# Reshaping a minibinder against an IS200-like transposase protein

Target, a transposase IS200-like domain-containing protein from the Microgenomates group: MEIRVSAHAAYRTEYHIVWVTKYRHQVLNPANFKKRVEEVIKDVVGRIVGVEIVELNAQPEHVHIVAIIPPKYAVAKVIDILKSQSAKVMRKEIAWFDKPYYDTSSFWSVGYFVSTIGLNEEMIRNYVKYQKKQDSGQAKLEL

Starting minibinder, 63 residues: MTEEEREQLLLDLMKRYFRKEMPGDSEEEIREYAERFVRFSKAKGFVSPLIEFFKKLEAEENQ

Predicted starting complex, target first:
């Protein structure tokens, strides 16, 4: 019997993406910030064929996204697009108030954290445990 | 290190980070941000990797 997992399966990995904001509450209250940032991120994702949002939560200090990203994309490239395009929209909208109180061009803090830990962690751990029980090394990812 | 010790480490780290990133905010606001971020990190199981991530960011900014 031959076990092939990644060769014939479409794998839908959920990515947890976290970055920190440079939110200044004196421009928008927390509820308006949350609503608008989430709308803008959904719009940017909607323009990237095949990327799906599973969870999205913007807070004054951070953004958390759970997304399914097709393997044809580099994950880092997708995150760069999400950050850069959302920052562009938000900076333009803040400038709409005609108040030059932003003295930095950065809307988000530098960098981001990405992980597959979380909703998929239990599946990964159970798979590894099951493999150890089955054998001397092979049952490679067959469910 | 216990989970409570890791959580306190992340809390202190995030207070420093948010003070720098949001210098116009009060200490009460900074504490609220850091506490919310630690609660989020606990809920997702990210405390240890986020400690490493923000330590690295802090070190790079001091270059």
């Amino acid at each position: 019997m031959e076990i092939r997992v990644s060769a014939h399966a479409a794998y839908r990995t959920e990515y947890h993406i976290v970055w920190v904001t440079k939110y200044r509450h004196q421009v928008l209250n927390p509820a308006n910030f949350k609503k608008r940032v989430e709308e803008v991120i959904k719009d940017v994702v909607g323009r990237i064929v095949g990327v799906e949002i599973v969870e999205l939560n913007a807070q004054p200090e951070h953004v958390h996204i759970v997304a399914i990203i097709p393997p044809k994309y580099a994950v880092a490239k997708v995150i760069d697009i999400l950050k850069s395009q959302s920052a562009k929209v938000m900076r333009k909208e803040i400038a709409w108030f005609d108040k030059p109180y932003y003295d930095t061009s950065s809307f988000w803090s530098v960098g981001y954290f990405v992980s597959t830990i979380g909703l998929n962690e239990e599946m990964i751990r159970n798979y590894v445990k099951y493999q150890k029980k089955q054998d001397s090394g092979q049952a490679k990812l067959e469910l | 290190m216990t989970e409570e010790e890791r959580e306190q480490l992340l809390l202190d780290l995030m207070k420093r980070y948010f003070r720098k990133e949001m210098p116009g905010d009060s200490e009460e606001e900074i504490r609220e941000y850091a506490e919310r971020f630690v609660r989020f990190s606990k809920a997702k199981g990210f405390v240890s990797p986020l400690i490493e991530f923000f330590k690295k960011l802090e070190a790079e900014e001091n270059q």

The target site combines hydrophobic strand residues (V18, V20, F113) and histidines (H16, H62, H64) with polar and charged groups, including T21, K22, R24, E55, Q59 and E61. The binder meets it with three helices and a loop.

All structures and binding outcomes described here are computed predictions, not measurements. Each variant is built on and compared with the baseline, the best design so far. Replacements always refer to the binder.

## F37S/F40N

Q: What happens when F37S/F40N puts small polar residues on helix 2?

A: The variant is predicted to bind far worse. Both phenylalanines rest against target V18 and H62, with F40 also reaching H64. The variant cannot be placed reliably, plausibly because serine and asparagine leave that surface uncovered.

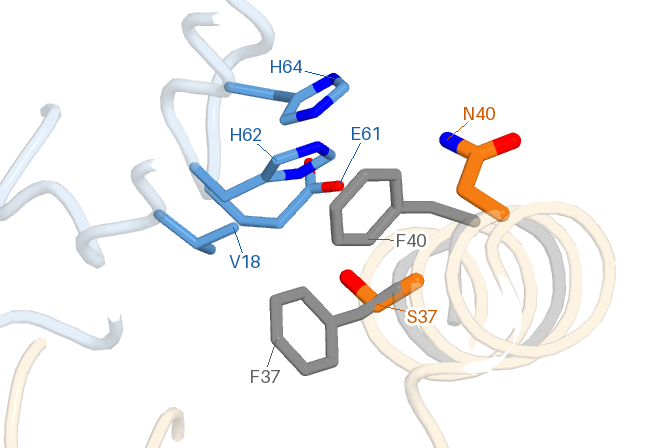
F37S/F40N laid onto the earlier pose, with old side chains gray, new ones orange, and target V18, H62 and H64 blue. Each close-up shows one of several predicted models, with close polar atoms joined by dashes; the text follows the consensus of the predictions, so the two can differ.

## M22F/Y33T

Q: How does M22F/Y33T, in the loop and helix 2, fare?

A: It is expected to reduce affinity sharply. Both original residues lie against target E61. Phenylalanine is stiffer than methionine and threonine much shorter than tyrosine, but no dependable arrangement emerges to show which matters.

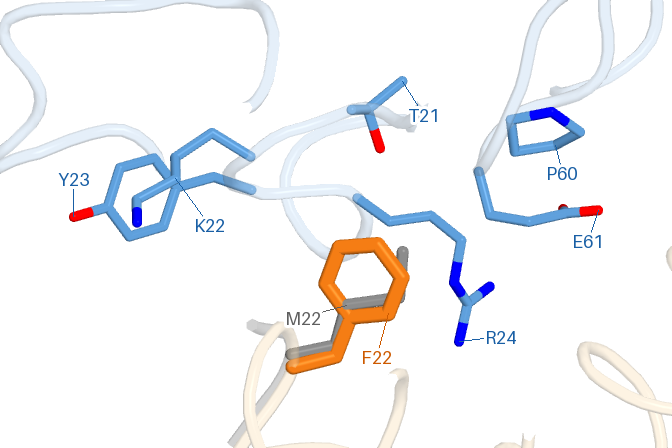
M22F near target T21, R24 and E61.

## F37L/P49H/L50F

Q: What does F37L/P49H/L50F do across helices 2 and 3?

A: It is far inferior by the score, and the binder shifts. L37 keeps target H62 but loses V18, H49 retains proline's contact with target F113, and position 50 moves from target F113 to V18. Binder E21 also loses its hydrogen bond to target S109. Redistributing bulk may unseat the helices.

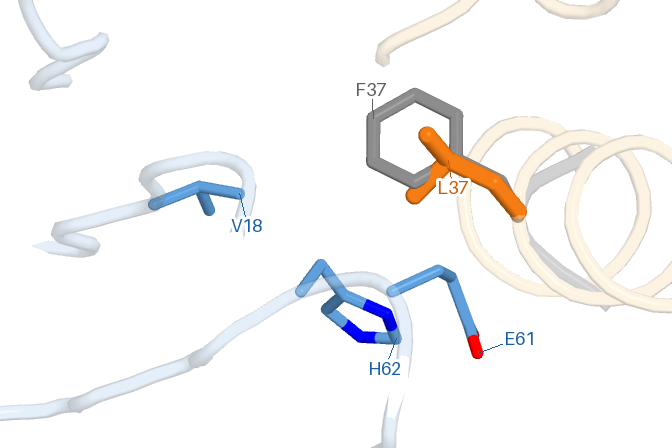
F37L beside target V18, E61 and H62.

## F40L/K44E

Q: How does helix 2 respond to F40L/K44E?

A: The pair is predicted to destabilize the complex greatly, leaving its geometry uncertain. K44 forms a salt bridge with target E55, which glutamate would probably repel. Leucine may also cover target V18, H62 and H64 less fully than F40.

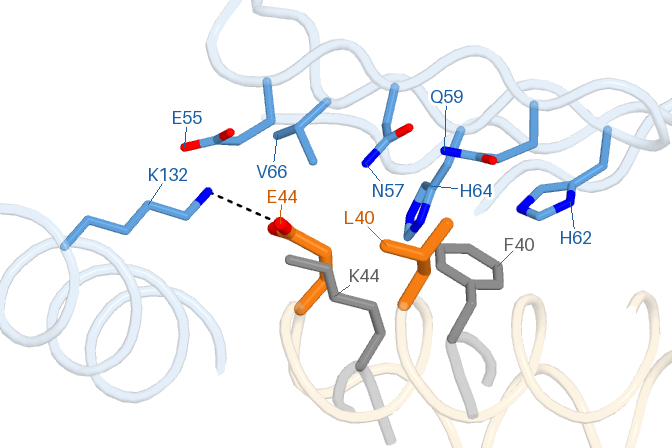
F40L/K44E with target E55, H62 and H64.

## G45L/F53L

Q: What follows from the two leucines of G45L/F53L?

A: Much weaker binding is predicted, with no trustworthy placement. F53 on helix 3 meets target Y112 and F113, and leucine lacks its aromatic face. G45 has no persistent target contact, though its flexibility may help the loop turn.

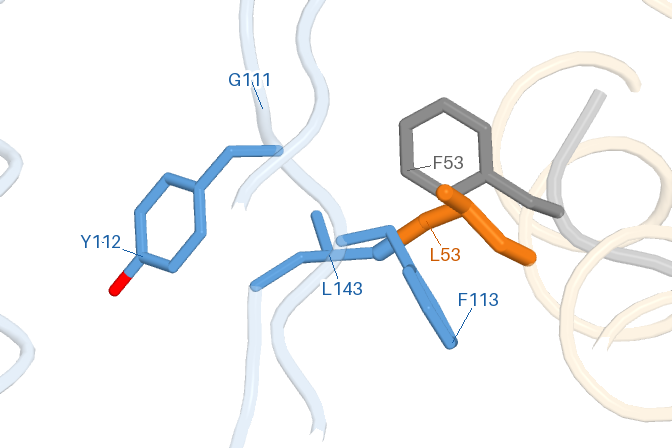
F53L near target Y112 and F113.

## R36F/F37M

Q: What is the effect of R36F/F37M on helix 2?

A: It is predicted to be very harmful. R36 hydrogen-bonds to target Q59 and pairs with the charge of target E61, and phenylalanine can do neither. F37M also removes the ring against target V18 and H62. The new contacts remain unresolved.

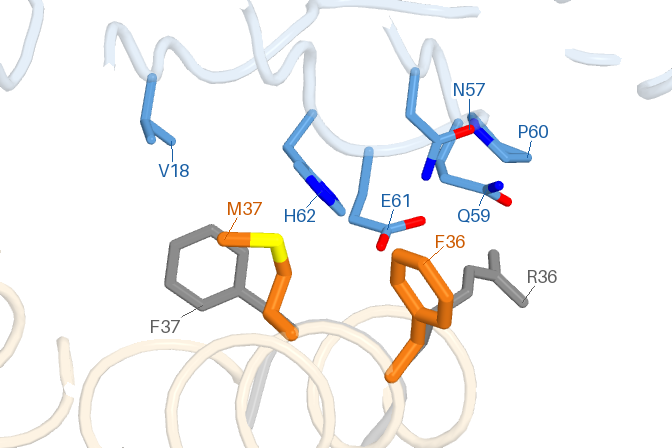
R36F/F37M laid onto the earlier pose, by target V18, Q59, E61 and H62.

## F18N/Y33F/F46A

Q: How does F18N/Y33F/F46A, one replacement per helix, compare?

A: Expected affinity falls steeply, and no convincing pose is found. In the baseline, F18 touches target V20 and E61, Y33 touches target E61, and F46 covers target H16, F113 and I117. Losing two rings probably costs more than losing a hydroxyl, though the effects are not separated.

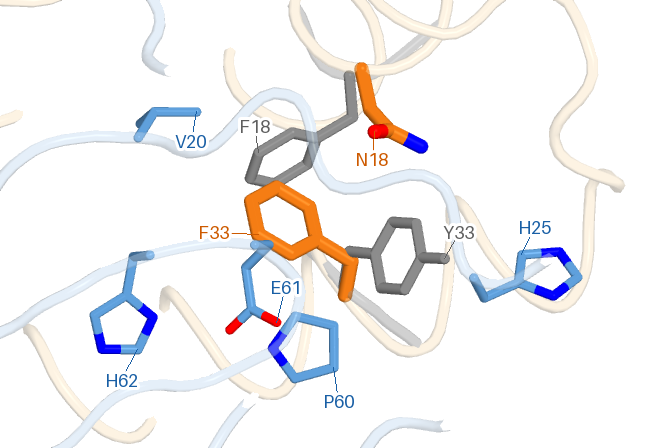
F18N and Y33F laid onto the earlier pose, near target V20, P60 and E61.

## Y17L/K44N/F53D

Q: What comes of Y17L/K44N/F53D?

A: The design is predicted to bind worse, in a different orientation. Position 17 trades target V20 for F113, and N44 touches target E55 without lysine's salt bridge. D53 leaves the target's aromatic pair and hydrogen-bonds to target S115, but sits near target E121, where like charges may repel.

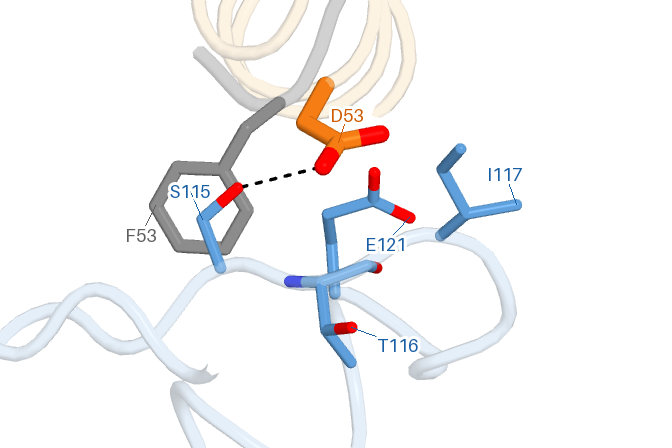
F53D near target S115 and E121, with the old binder laid onto the new pose.

## Y17F/F46L

Q: What does Y17F/F46L do on helices 1 and 3?

A: It is expected to enhance affinity and replaces the starting design as the baseline. F17 keeps tyrosine's contact with target V20, while L46 holds target F113 but gives up H16 and I117. These contacts do not explain the gain, although shedding a hydroxyl may make burial near valine easier.

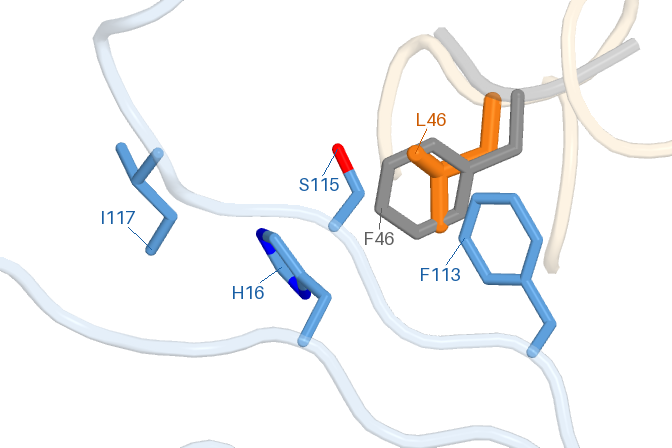
F46L among target H16, F113 and I117.

## F17L/F18R/D25Y

Q: How does F17L/F18R/D25Y, in helix 1 and the following loop, perform?

A: By the score, it is inferior. L17 still meets target V20, while R18 leaves that valine and hydrogen-bonds to target T21 and the E61 backbone. Y25 lies against target R24 and H25, where aspartate only grazed the surface. The binder shifts and its R36 loses packing against target Q59 and P60, so the losses apparently outweigh the new bonds.

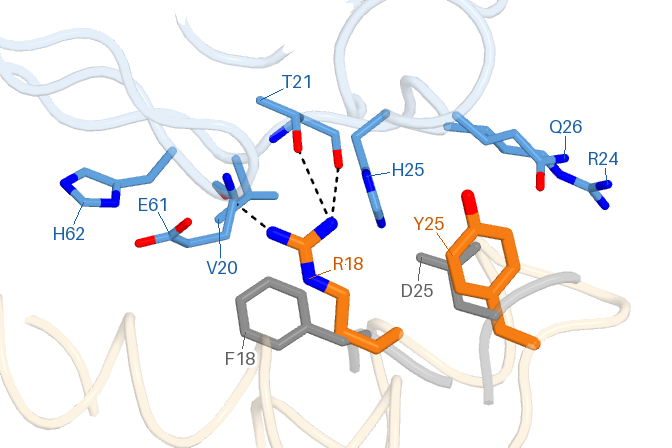
F18R and D25Y with target V20, T21, R24, H25 and E61.

## L46W/F53L

Q: What happens when L46W/F53L redistributes bulk along helix 3?

A: The complex is predicted to be much less stable. W46 moves from target F113 to H16 and V66, and L53 from target Y112 and F113 to S115. The binder sits differently, suggesting that the former pair helps set its orientation.

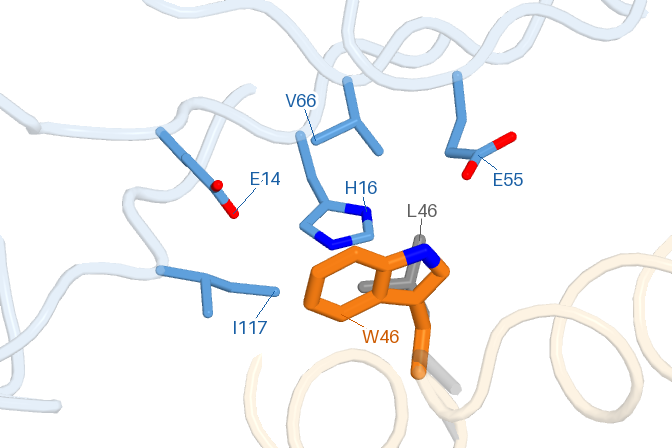
L46W near target H16 and V66, with the old binder laid onto the new pose.

## D25S/R36M/F40H

Q: Where does D25S/R36M/F40H leave the design?

A: It is predicted to bind far worse, with no clear docking position. D25 has little target contact to lose. Likelier causes are removing the charge that pairs R36 with target E61 and placing a more polar ring over target V18.

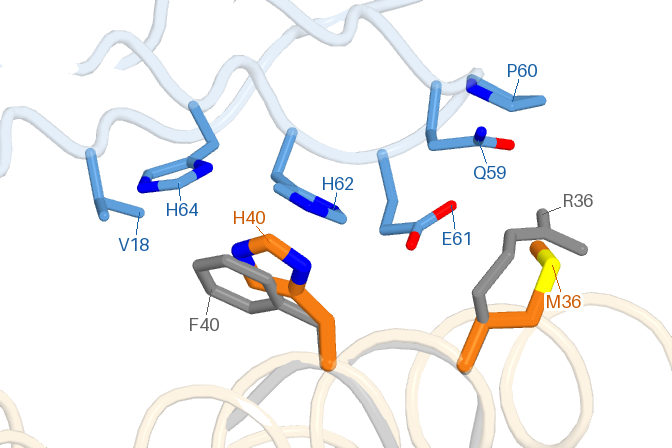
R36M and F40H laid onto the earlier pose, by target V18, E61 and H64.

## Y33F/F40L/L46R

Q: What is the result of Y33F/F40L/L46R?

A: A large drop in affinity is expected. F33 keeps target E61 and adds R24, but L40 abandons target V18, H62 and H64 for Q59. R46 hydrogen-bonds to target H16 instead of covering F113. New polar contacts, including a salt bridge from binder E21 to target R24, seem a poor exchange for hydrophobic packing.

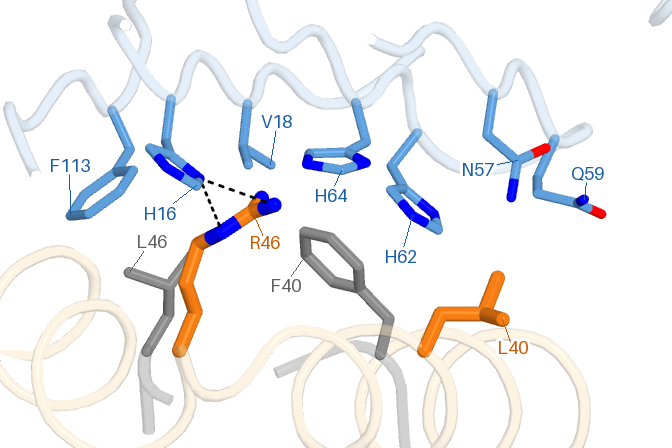
F40L and L46R with target H16, V18, Q59 and F113.

## E29T/R36Y/F37H

Q: How does E29T/R36Y/F37H on helix 2 turn out?

A: The combination is predicted to be strongly harmful, and its pose is uncertain. It replaces the partners of target H25 (a hydrogen bond from E29), E61 (a salt bridge from R36) and V18 (packing from F37). Any of these could contribute.

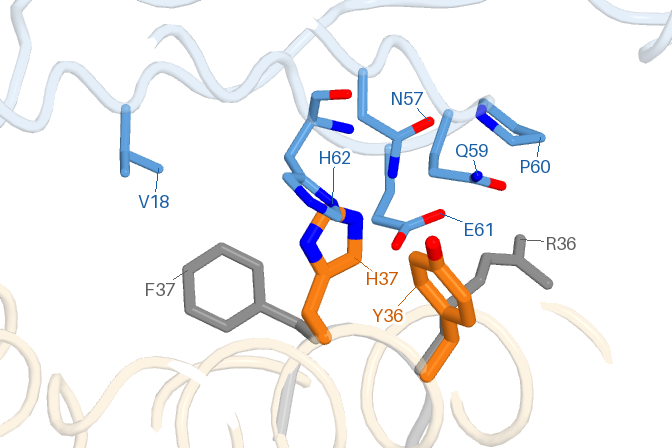
R36Y and F37H laid onto the earlier pose, near target V18, Q59, E61 and H62.

## M22F/F37L/S41A

Q: What about M22F/F37L/S41A?

A: This variant is far inferior by the score and lacks a reliable placement. S41 has no lasting target contact, whereas M22 touches target E61 and F37 covers target V18 and H62. M22F and F37L each appear in an earlier setback, but neither is tested alone.

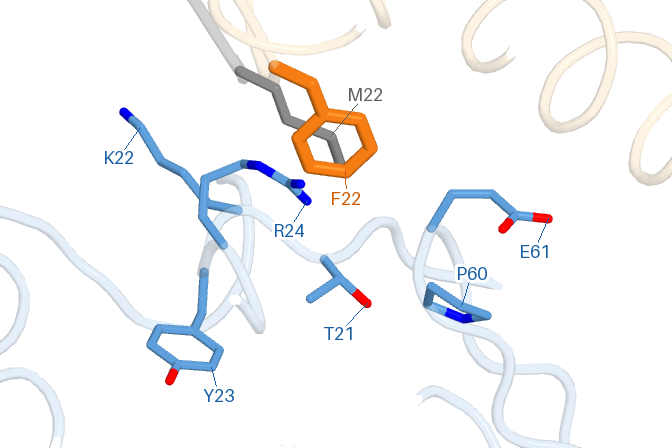
M22F beside target K22, R24 and E61.

## M22Y/F40M/K56Q

Q: How does M22Y/F40M/K56Q compare?

A: It is predicted to bind better and becomes the baseline. Y22 keeps target E61, adds R24, and hydrogen-bonds to the side chain and backbone of target T21, plausibly through the hydroxyl that phenylalanine lacks. Flexible M40 preserves the contacts with target V18, H62 and H64. Position 56 makes no consistent contact before or after, and binder F54 loses target V20. Y22 is a plausible source of the gain, but is not isolated.

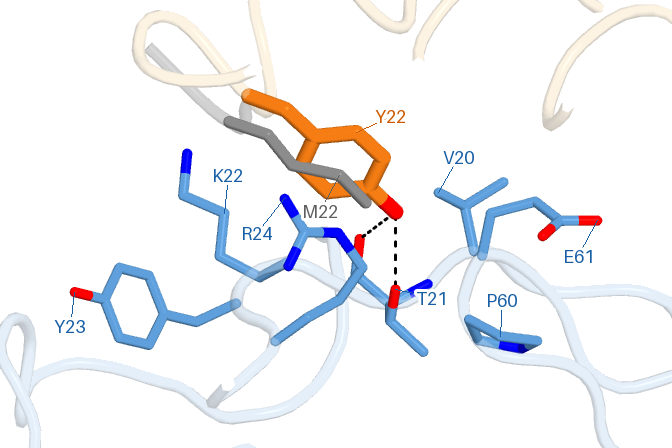
M22Y with target T21, R24 and E61.

## Y33I/K44M

Q: What does Y33I/K44M do on helix 2?

A: It is predicted to destabilize the complex severely. I33 touches target E61 as tyrosine did, plus R24. M44 keeps target H64 but loses H16 and the E55 salt bridge. Binder E21 also loses its salt bridge to target K22, and binder R36 its packing against target P60 and E61. Weaker charge pairing may explain the decline.

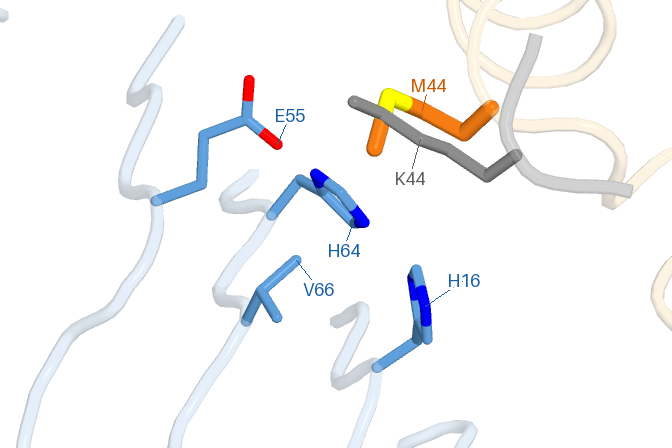
K44M near target H16, E55 and H64.

## The resulting design

The best design carries Y17F/M22Y/F40M/F46L/K56Q and is predicted to bind far better than the start, with a confidently modelled interface.

Final sequence: MTEEEREQLLLDLMKRFFRKEYPGDSEEEIREYAERFVRMSKAKGLVSPLIEFFKQLEAEENQ

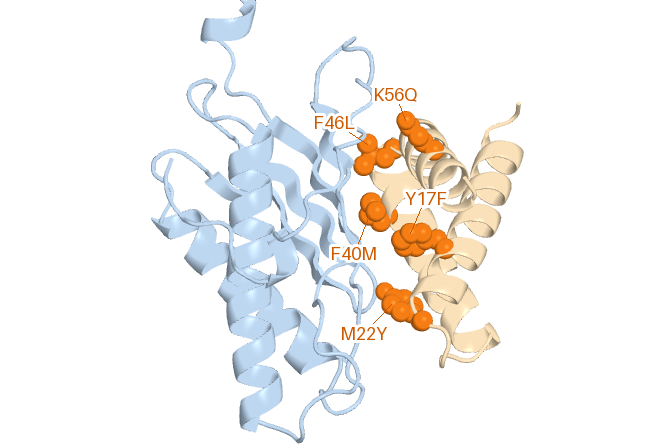
The final complex, with the target pale blue, the binder pale orange and side chains that differ from the start as orange spheres.

## What this target wants

The predictions favor a hydrophobic center: binder F17 and F18 on target V20, binder F37 and M40 over target V18 and H62, and binder L46, P49, L50 and F53 around target F113. Shape seems to matter, since position 40 accepts phenylalanine or methionine while both leucine variants fare poorly.

Around that center, they favor matched polar partners. Binder R36 and K44 supply positive charges for target E61 and E55, binder E21 and D25 pair with target K22 and R24, and binder Y22 hydrogen-bonds to target T21. Binder Y33 rests against target E61.

Because replacements come in groups, cautions about single positions are inferences. The predictions argue against removing the binder's rings at 18, 37 and 53, losing its positive charges at 36 and 44, making 37 or 40 polar, and putting alanine, tryptophan or arginine at 46.